# Nanobody designs against UPF0102 protein SAMN05192546_105271 from Bacillota

Target sequence: MTRQSIGKQGEAKAKSYLLEKGYSILNENFRTKLGEIDIVIADKDSIVFVEVKSRRTGKYGLPREAITSYKQSKIRKVALLYIKKYKLEKRKVRFDVVEIFLDETLGDEFWKVNHIINAF

Starting nanobody, numbered sequentially along the chain: QVQLVESGGGLVQPGGSLRLSCAASGFTFSDNNMNWYRQVPGQGLEWVTSILESGTTYYADSVKGRFTVSRDNPKSTVSLQMNSLKPEDTGVYYCMANVFPGALTEHWGQGTQVTVSS

Modelled complex:
């Protein structure tokens, strides 16, 4: 078994969190030549593109970690390709961030999750 | 047309086991994630487990360690092995898929009743 990066552990926790909240996962790691989207979920008639941010034992109450304008542009371009591929042009589109605060000394059920709806 | 048909429900004593099955048709099964939900009496729908097209599985905290989801792509079936059943597992179990391509539509089976009672 390979020890996973905090990024991969955070993505797994984010997916568990989103599923527990009642979202359905459409895709994980949707990749194109232009980039990758970490998670694609459905929320009623909205398609939600999710970026996962993981960090060890973060400080609470701090502002949402900003996604650079370069990264936002990349995500939007990949989302457009997703929408065209699956013919979802008539659906509402939303971009969320899920922040995972890991503590590797605890089981992942104790990790804190901050779900930022409409993050960009 | 997309169809999902659940089977395998029944009455079982606490601590017992059941195996549910969902037969799928009308779409490319191997390309789609599959989900199990349950309707608990007096409550809304509750997500139980998902198995992604990759084979990766996720479980609600309430069933983790007791339930196992699996898929058989050649047979277009998803199975849910339920062990160590508790009265709070009682409900109607549905399989669900968001089917591609074209439309992002939730397709639901008719459900199968699971009753855990002394």
């Amino acid at each position: 078994m390979t020890r996973q990066s905090i990024g991969k552990q955070g993505e797994a926790k984010a997916k568990s969190y989103l599923l527990e909240k009642g979202y359905s996962i459409l895709n994980e790691n949707f990749r194109t030549k232009l980039g990758e989207i970490d998670i694609v979920i459905a929320d009623k008639d909205s398609i939600v593109f999710v970026e996962v941010k993981s960090r060890r034992t973060g400080k609470y109450g701090l502002p949402r970690e900003a996604i650079t304008s370069y990264k936002q542009s990349k995500i939007r371009k990949v989302a457009l390709l997703y929408i065209k591929k699956y013919k979802l042009e008539k659906r509402k589109v939303r971009f969320d961030v899920v922040e995972i605060f890991l503590d590797e000394t605890l089981g992942d059920e104790f990790w804190k999750v901050n779900h930022i709806i409409n993050a960009f | 047309q997309v169809q999902l048909v659940e089977s395998g429900g029944g009455l079982v004593q606490p601590g017992g086991s059941l195996r549910l099955s969902c037969a799928a048709s009308g779409f490319t099964f191997s390309d789609n994630n599959m989900n199990w939900y349950r309707q608990v009496p007096g409550q809304g729908l509750e997500w139980v487990t998902s198995i992604l097209e990759s084979g990766t599985t996720y479980y609600a905290d309430s069933v983790k360690g007791r339930f196992t989801v699996s898929r058989d792509n050649p047979k277009s079936t998803v199975s849910l092995q339920m062990n160590s059943l508790k009265p709070e597992d009682t409900g109607v179990y549905y399989c669900m898929a968001n089917v591609f391509p074209g439309a992002l539509t939730e397709h639901w089976g008719q459900g199968t009743q699971v009753t855990v009672s002394s």

All structures and outcomes here were computed, and nothing was measured in the lab.

## 1. F100I

F100I, in CDR3, left predicted binding about the same, so the starting nanobody remained the reference. Isoleucine lay against target L26 and Y86 just as phenylalanine had, and the neighbouring binder P101 came into contact with Y86. This patch seemed to accept a branched hydrophobic side chain as readily as an aromatic ring.

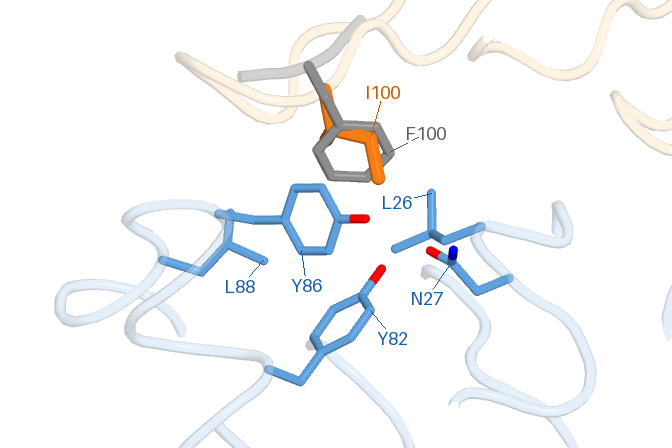
F100I with target L26, N27, Y82, Y86 and L88, showing the old side chain in gray, the new one in orange and the target's residues in blue. Each close-up shows one of several predicted models, with close polar atoms joined by dashes; only those that persist from model to model count as bonds in the text.

## 2. F100G

With F100G, the modelled interaction got weaker, and the mutation was dropped. Glycine had no side chain to cover target L26 and Y86. Binder L52 also came away from target E28, and binder N98 from L26. Binder L104 reached target L88 and binder E106 hydrogen-bonded to target S24, but these gains apparently could not replace the hydrophobic bulk at position 100.

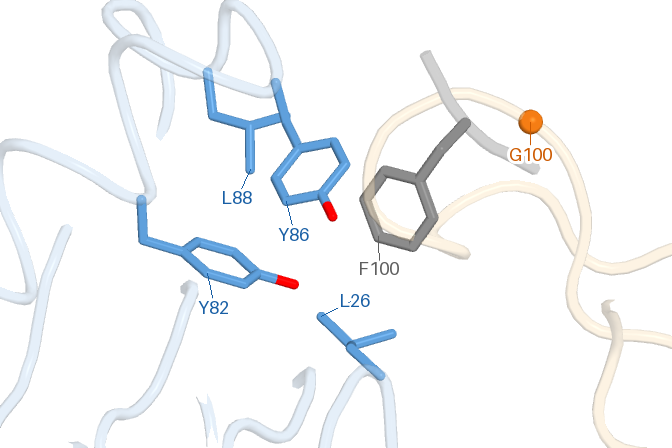
F100G beside target L26, Y82, Y86 and L88.

## 3. S54Y, N98L and L104D

Together, S54Y, N98L and L104D were predicted to impair binding severely, and none was kept. The variant could not be placed reliably on the target. In the reference, binder S54 and N98 hydrogen-bonded to target E28 and S24, respectively. Binder L104 rested against target L26, I47 and R91, with a backbone hydrogen bond to R91. Disrupted polar contacts or a charge on this largely hydrophobic patch could have been responsible, but the effects were not separable.

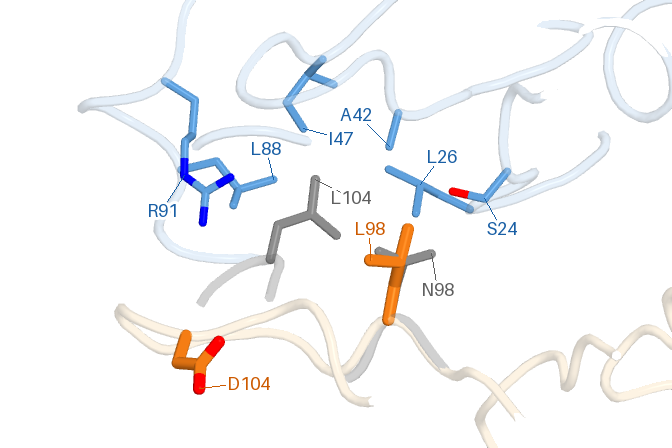
L104D and N98L laid onto the reference's pose, with target S24, L26, A42, I47, L88 and R91.

## 4. P101G

P101G strengthened the modelled interaction, and this design became the reference. Neither proline nor glycine made a consistent target contact at this CDR3 position. Nearby, binder F100 gained contact with target L88, while binder L104 lost target I47. The benefit was probably indirect: removing proline's backbone constraint may have let the loop settle more favorably.

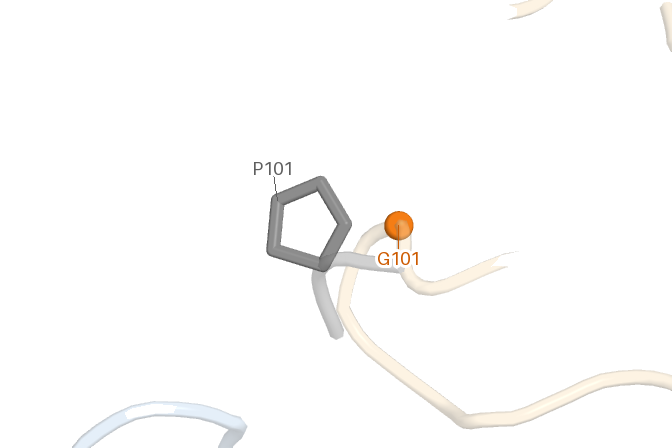
P101G, with no target residue close enough to be drawn.

## 5. L52E, Y58W and L104F

The combination of L52E, Y58W and L104F made the modelled interaction much weaker and was discarded. No dependable binding pose emerged. In the reference, binder L52 grazed target E28, binder Y58 lay along the target helix at K15, S16 and L19, and binder L104 met target L26 and R91. Glutamate might have repelled E28, and either larger aromatic side chain might have crowded its site, but no single cause was established.

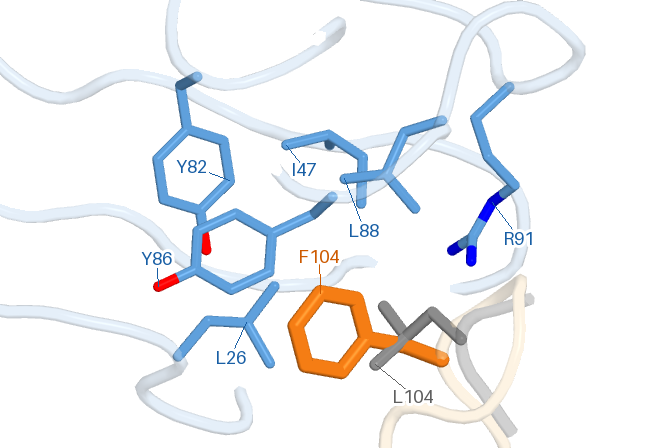
L104F with target L26, I47, Y82, Y86, L88 and R91.

## 6. F100I, G102P and A103G

F100I, G102P and A103G, all in CDR3, were predicted to improve binding. They joined P101G in the new reference. Binder I100 kept phenylalanine's contacts with target Y86 and L88 but exchanged L26 for Y82. Binder P102 sat against target K87, which glycine had only brushed. Where alanine had made no lasting contact, binder G103 formed a backbone-to-backbone hydrogen bond with target Y86.

A rigid proline followed by a flexible glycine may have shaped a turn suited to the end of this target helix. F100I had been neutral alone in the starting loop, but the gain here could be credited only to the group.

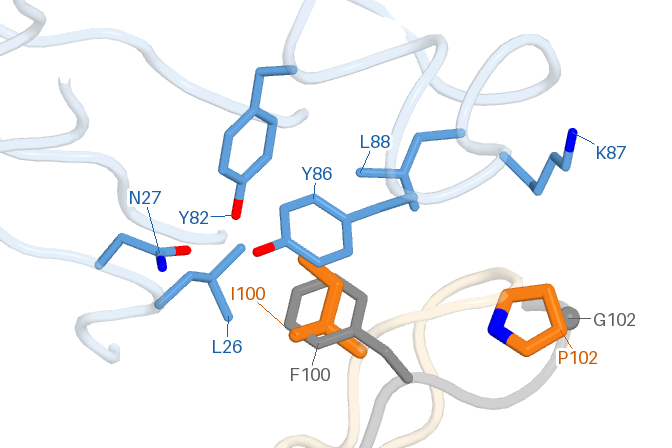
F100I and G102P with target L26, N27, Y82, Y86, K87 and L88.

## 7. G103P

G103P weakened the modelled interaction, so the reference kept its glycine. The backbone hydrogen bond from binder position 103 to target Y86 disappeared, as did that from binder L104 to target R91. Binder I100 shifted from target Y82 to L26. Proline restricts the backbone and lacks an amide hydrogen, and it probably could not reproduce the turn that glycine allowed.

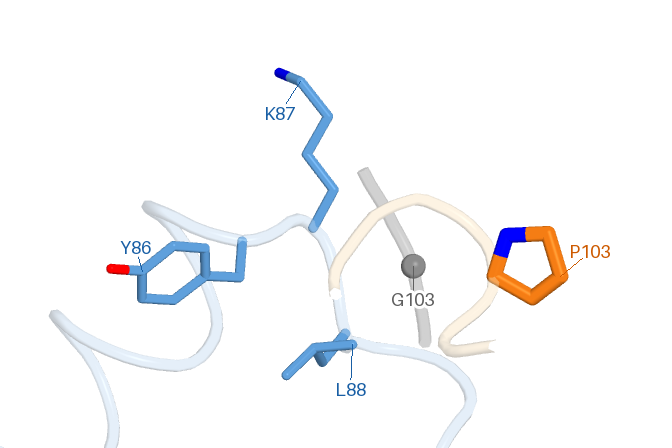
G103P near target Y86, K87 and L88.

## 8. S50M, T56N and I100V

Predicted binding fell sharply with S50M, T56N and I100V, and the reference stood. In CDR2, M50 added target I25 to serine's contact with L19, and N56 hydrogen-bonded to target E28, where threonine had made no stable contact. However, binder Y58 lost target S16. In CDR3, the smaller V100 touched target L26 and Y86 but gave up Y82 and L88. Thinner hydrophobic coverage or crowding by methionine may have outweighed the new contacts, though neither was tested alone.

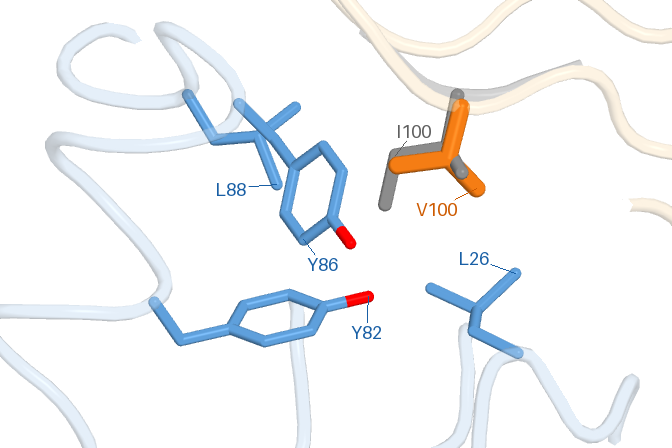
I100V with target L26, Y82, Y86 and L88.

## 9. Y58F

Y58F made no appreciable difference to predicted binding and was not adopted. Phenylalanine covered the same stretch of target helix as tyrosine, at A12, K15, S16 and L19. This suggested that the ring did the useful work at this CDR2 position and that the hydroxyl was dispensable.

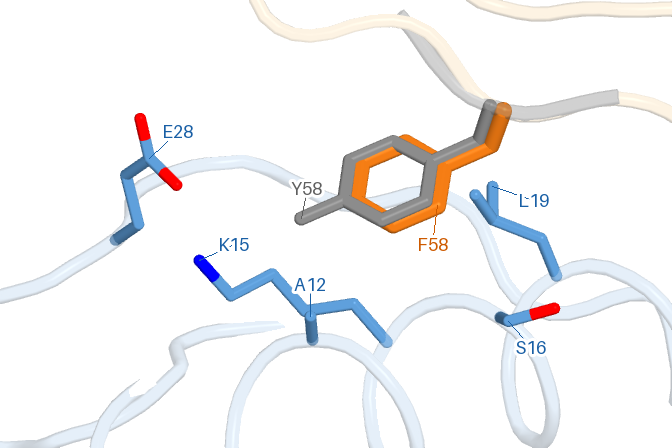
Y58F with target A12, K15, S16, L19 and E28.

## 10. E53D, T56S and I100F

After E53D, T56S and I100F, the modelled interaction was essentially unchanged, as was the reference. Binder D53 brought a negative charge near target E28, which glutamate had not contacted, while position 56 stayed free of consistent contacts. Binder F100 retained target Y82 and Y86 and traded L88 for L26. Binder P102 lost target K87, and binder L104 lost both its packing and its backbone hydrogen bond with target R91. The contacts did not explain why these losses cost so little.

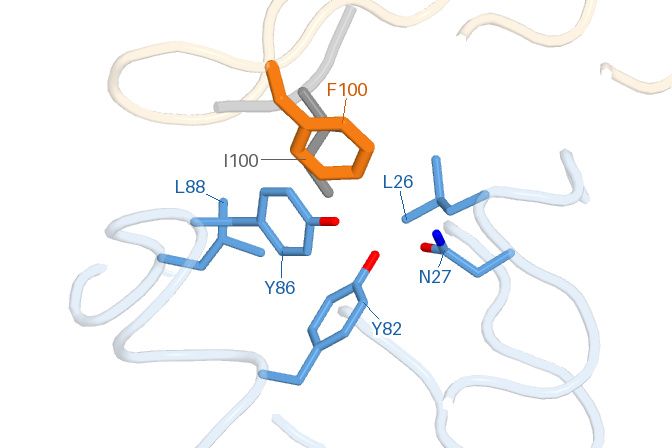
I100F with target L26, N27, Y82, Y86 and L88.

## 11. G103Q

G103Q was predicted to impair binding and was set aside. Glutamine only skimmed target Y86 and L88, and glycine's backbone hydrogen bond to Y86 was gone. The surrounding loop changed too: binder I100 moved from target Y82 to L26, P102 left target K87, and L104 stopped packing against target R91. Since glutamine has an amide hydrogen, the difficulty more likely lay in backbone shape or room for a side chain.

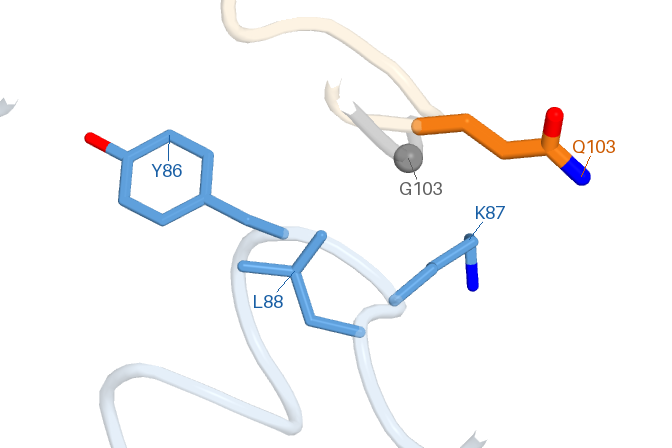
G103Q near target Y86, K87 and L88.

## 12. L52K

The modelled interaction became much weaker with L52K, which was not carried forward. Lysine preserved leucine's packing against target E28 and added a salt bridge, and binder Y58 also hydrogen-bonded to E28. Meanwhile, binder S54 lost its own hydrogen bond to E28, S50 lost target L19, and Y58 lost target S16. The charge pairing apparently came at the expense of the wider fit of CDR2.

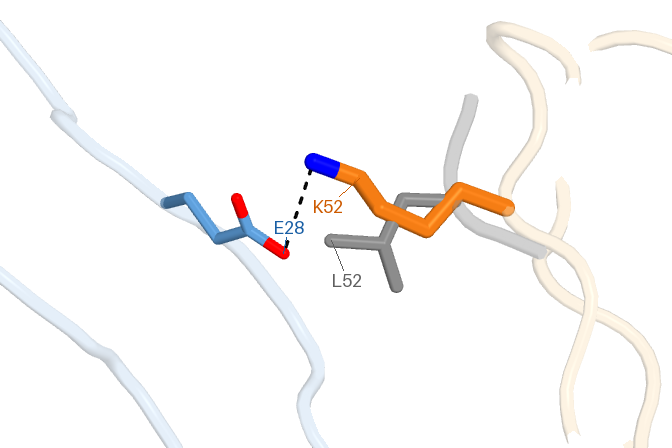
L52K beside target E28.

## 13. G103A

Restoring alanine with G103A impaired predicted binding, and glycine stayed. Alanine made no persistent target contact, so the backbone hydrogen bond to target Y86 was lost. Binder I100 also parted from target Y82, and binder P102 from target K87. Even a methyl group seemed to disturb the turn, which implicated A103G in the gain of design 6.

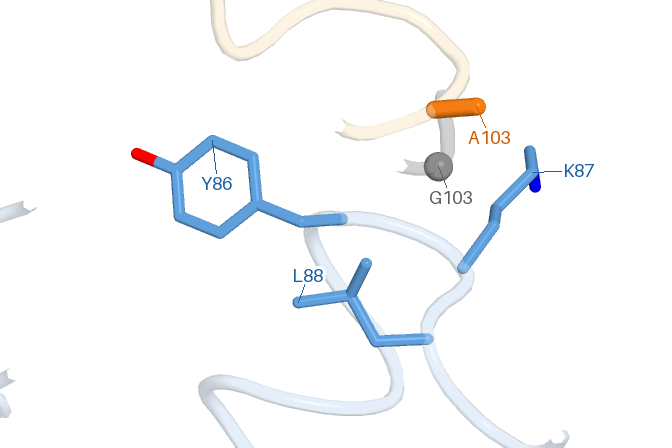
G103A near target Y86, K87 and L88.

## 14. L52N, T56S and G101Y

L52N, T56S and G101Y together weakened the modelled interaction, and none was retained. Binder N52 kept leucine's contact with target E28 and added a hydrogen bond, while position 56 again had no stable partner. As with L52K, binder Y58 bonded to E28 and left target S16, and binder S54 lost its bond to E28.

In CDR3, Y101 lay against target Y86 and K87, where glycine had only grazed Y86, and the G103 backbone bonded to target R91. Binder I100, however, slid from target Y82 to L26. Rearrangement of either loop could have outweighed the added contacts.

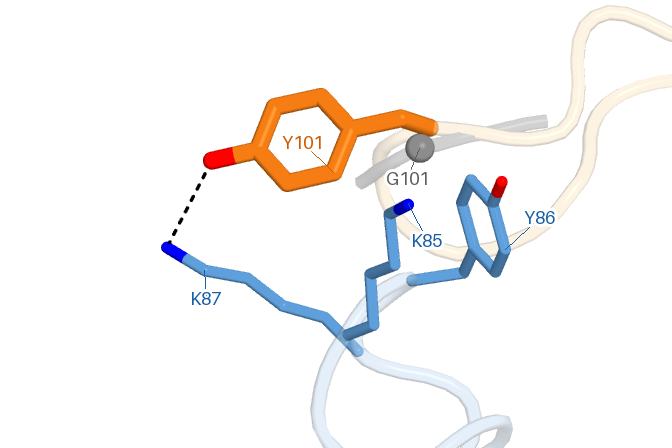
G101Y with target K85, Y86 and K87.

## 15. N33G, S50D and S54Y

N33G, S50D and S54Y were predicted to impair binding greatly, leaving the reference in place. The resulting pose was too uncertain to interpret. In the reference, N33 in CDR1 hydrogen-bonded to the backbone of target I25 and L26, which glycine has no side chain to do. Aspartate replaced a serine lying against hydrophobic target L19, and tyrosine replaced the serine bonded to target E28. Any of these could have contributed.

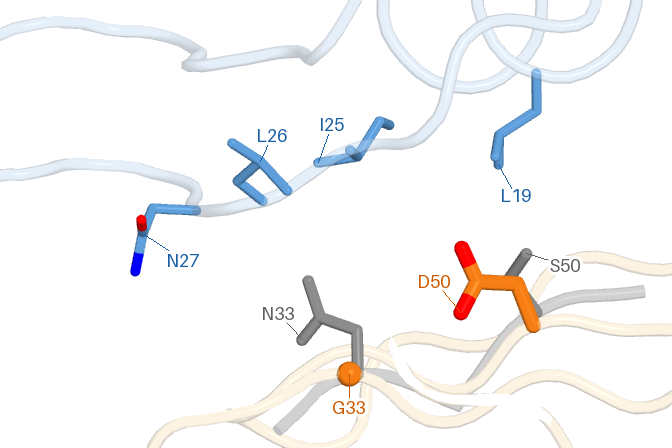
S50D and N33G with target L19, I25, L26 and N27.

## 16. G103S

With G103S, predicted binding declined, and the mutation was left out. Serine made only a glancing contact with target R91 and lacked glycine's backbone hydrogen bond to target Y86. Binder I100 again lost target Y82. Proline, glutamine, alanine and serine had all caused these same losses, suggesting that the turn depended on glycine's small size or backbone freedom.

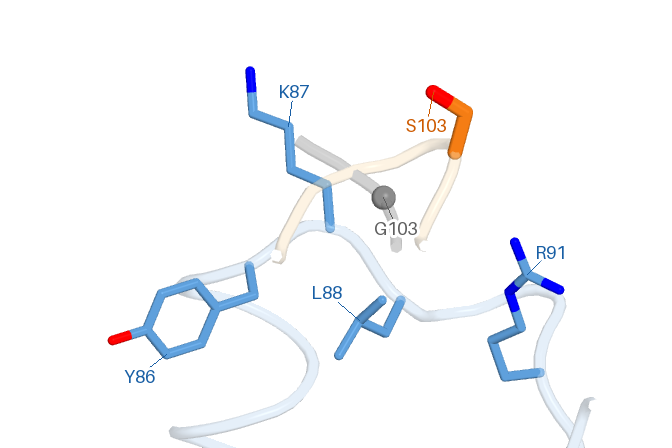
G103S near target Y86, K87, L88 and R91.

## 17. N98Y

N98Y was roughly neutral for predicted binding, so the reference kept asparagine. At this CDR3 position, asparagine had hydrogen-bonded to target S24 and touched L26. Tyrosine gave up the bond but spread across target S24, L26 and A42. Broader packing on these strand residues may have offset the lost polar contact.

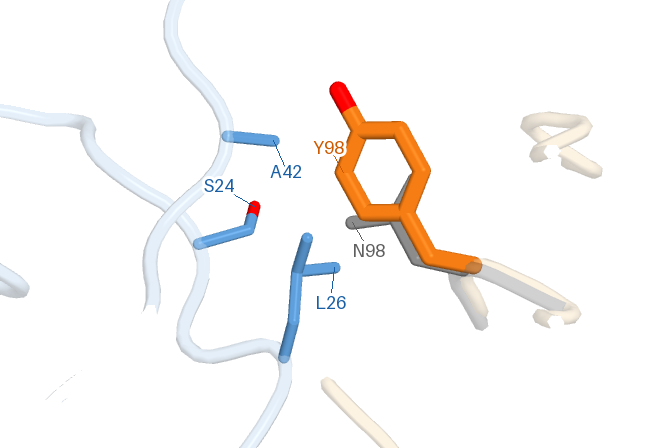
N98Y with target S24, L26 and A42.

## 18. N33Y, L52V and N98V

Combining N33Y, L52V and N98V left the modelled interaction far weaker, and the design was rejected. Binder Y33 touched target I25 and hydrogen-bonded to E28, but asparagine's bonds to the backbone of target I25 and L26 were lost. Binder V52 scarcely reached E28, and V98 met target S24 and L26 without a hydrogen bond.

Binder S54 also lost its bond to E28, Y58 left target S16, and I100 moved from target Y82 to L26. Losing the backbone anchor at position 33 was a plausible cause, but it was not isolated.

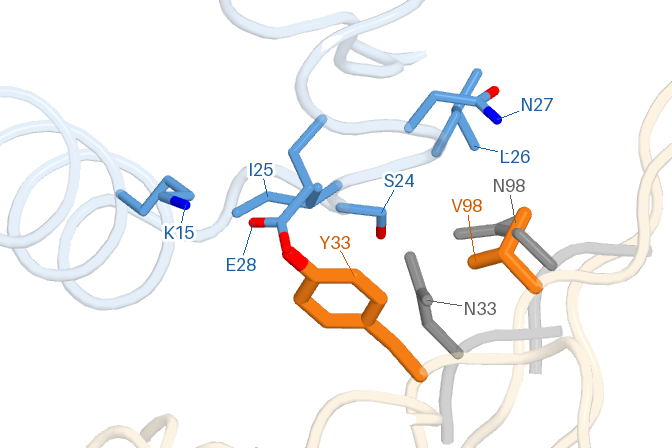
N33Y and N98V with target K15, S24, I25, L26, N27 and E28.

## The final design and what the target favors

Design 6 was the best overall, carrying F100I, P101G, G102P and A103G. It was predicted to bind far better than the starting nanobody, with a confidently modelled interface.

Final sequence: QVQLVESGGGLVQPGGSLRLSCAASGFTFSDNNMNWYRQVPGQGLEWVTSILESGTTYYADSVKGRFTVSRDNPKSTVSLQMNSLKPEDTGVYYCMANVIGPGLTEHWGQGTQVTVSS

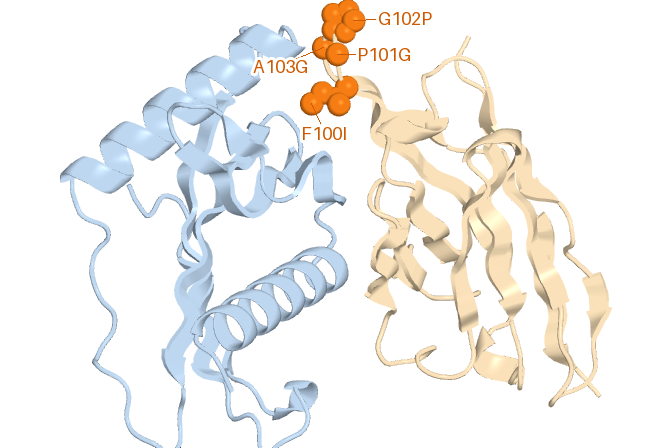
The whole final complex, with the target in pale blue, the binder in pale orange and the side chains that differ from the start as orange spheres.

The predictions favored a CDR3 shaped to fit around target Y82, Y86, K87 and L88. Binder position 100 called for a substantial hydrophobic side chain, either isoleucine or phenylalanine, followed by glycine, proline and glycine. G103, with its backbone bond to target Y86, outperformed every replacement tried. Binder L104 rested on target L26 and R91, and position 98 accepted asparagine or tyrosine against target S24 and L26.

Elsewhere, the favored designs kept binder N33 bonded to the target backbone at I25 and L26, with L52 and S54 meeting target E28. Binder W47, a small S50 and a tyrosine or phenylalanine at 58 covered the target helix around L19. The preferences at 33, 50, 54 and 104 were less certain, because those positions changed only in combinations. Binder D61 remained near the like-charged target E20, and no mutation tested that pairing.

The predictions argued against removing the side chain at binder position 100, adding one at 103, or placing lysine at 52. Extra bonds to target E28 gave no predicted advantage in designs that also disturbed the existing CDR2 contacts.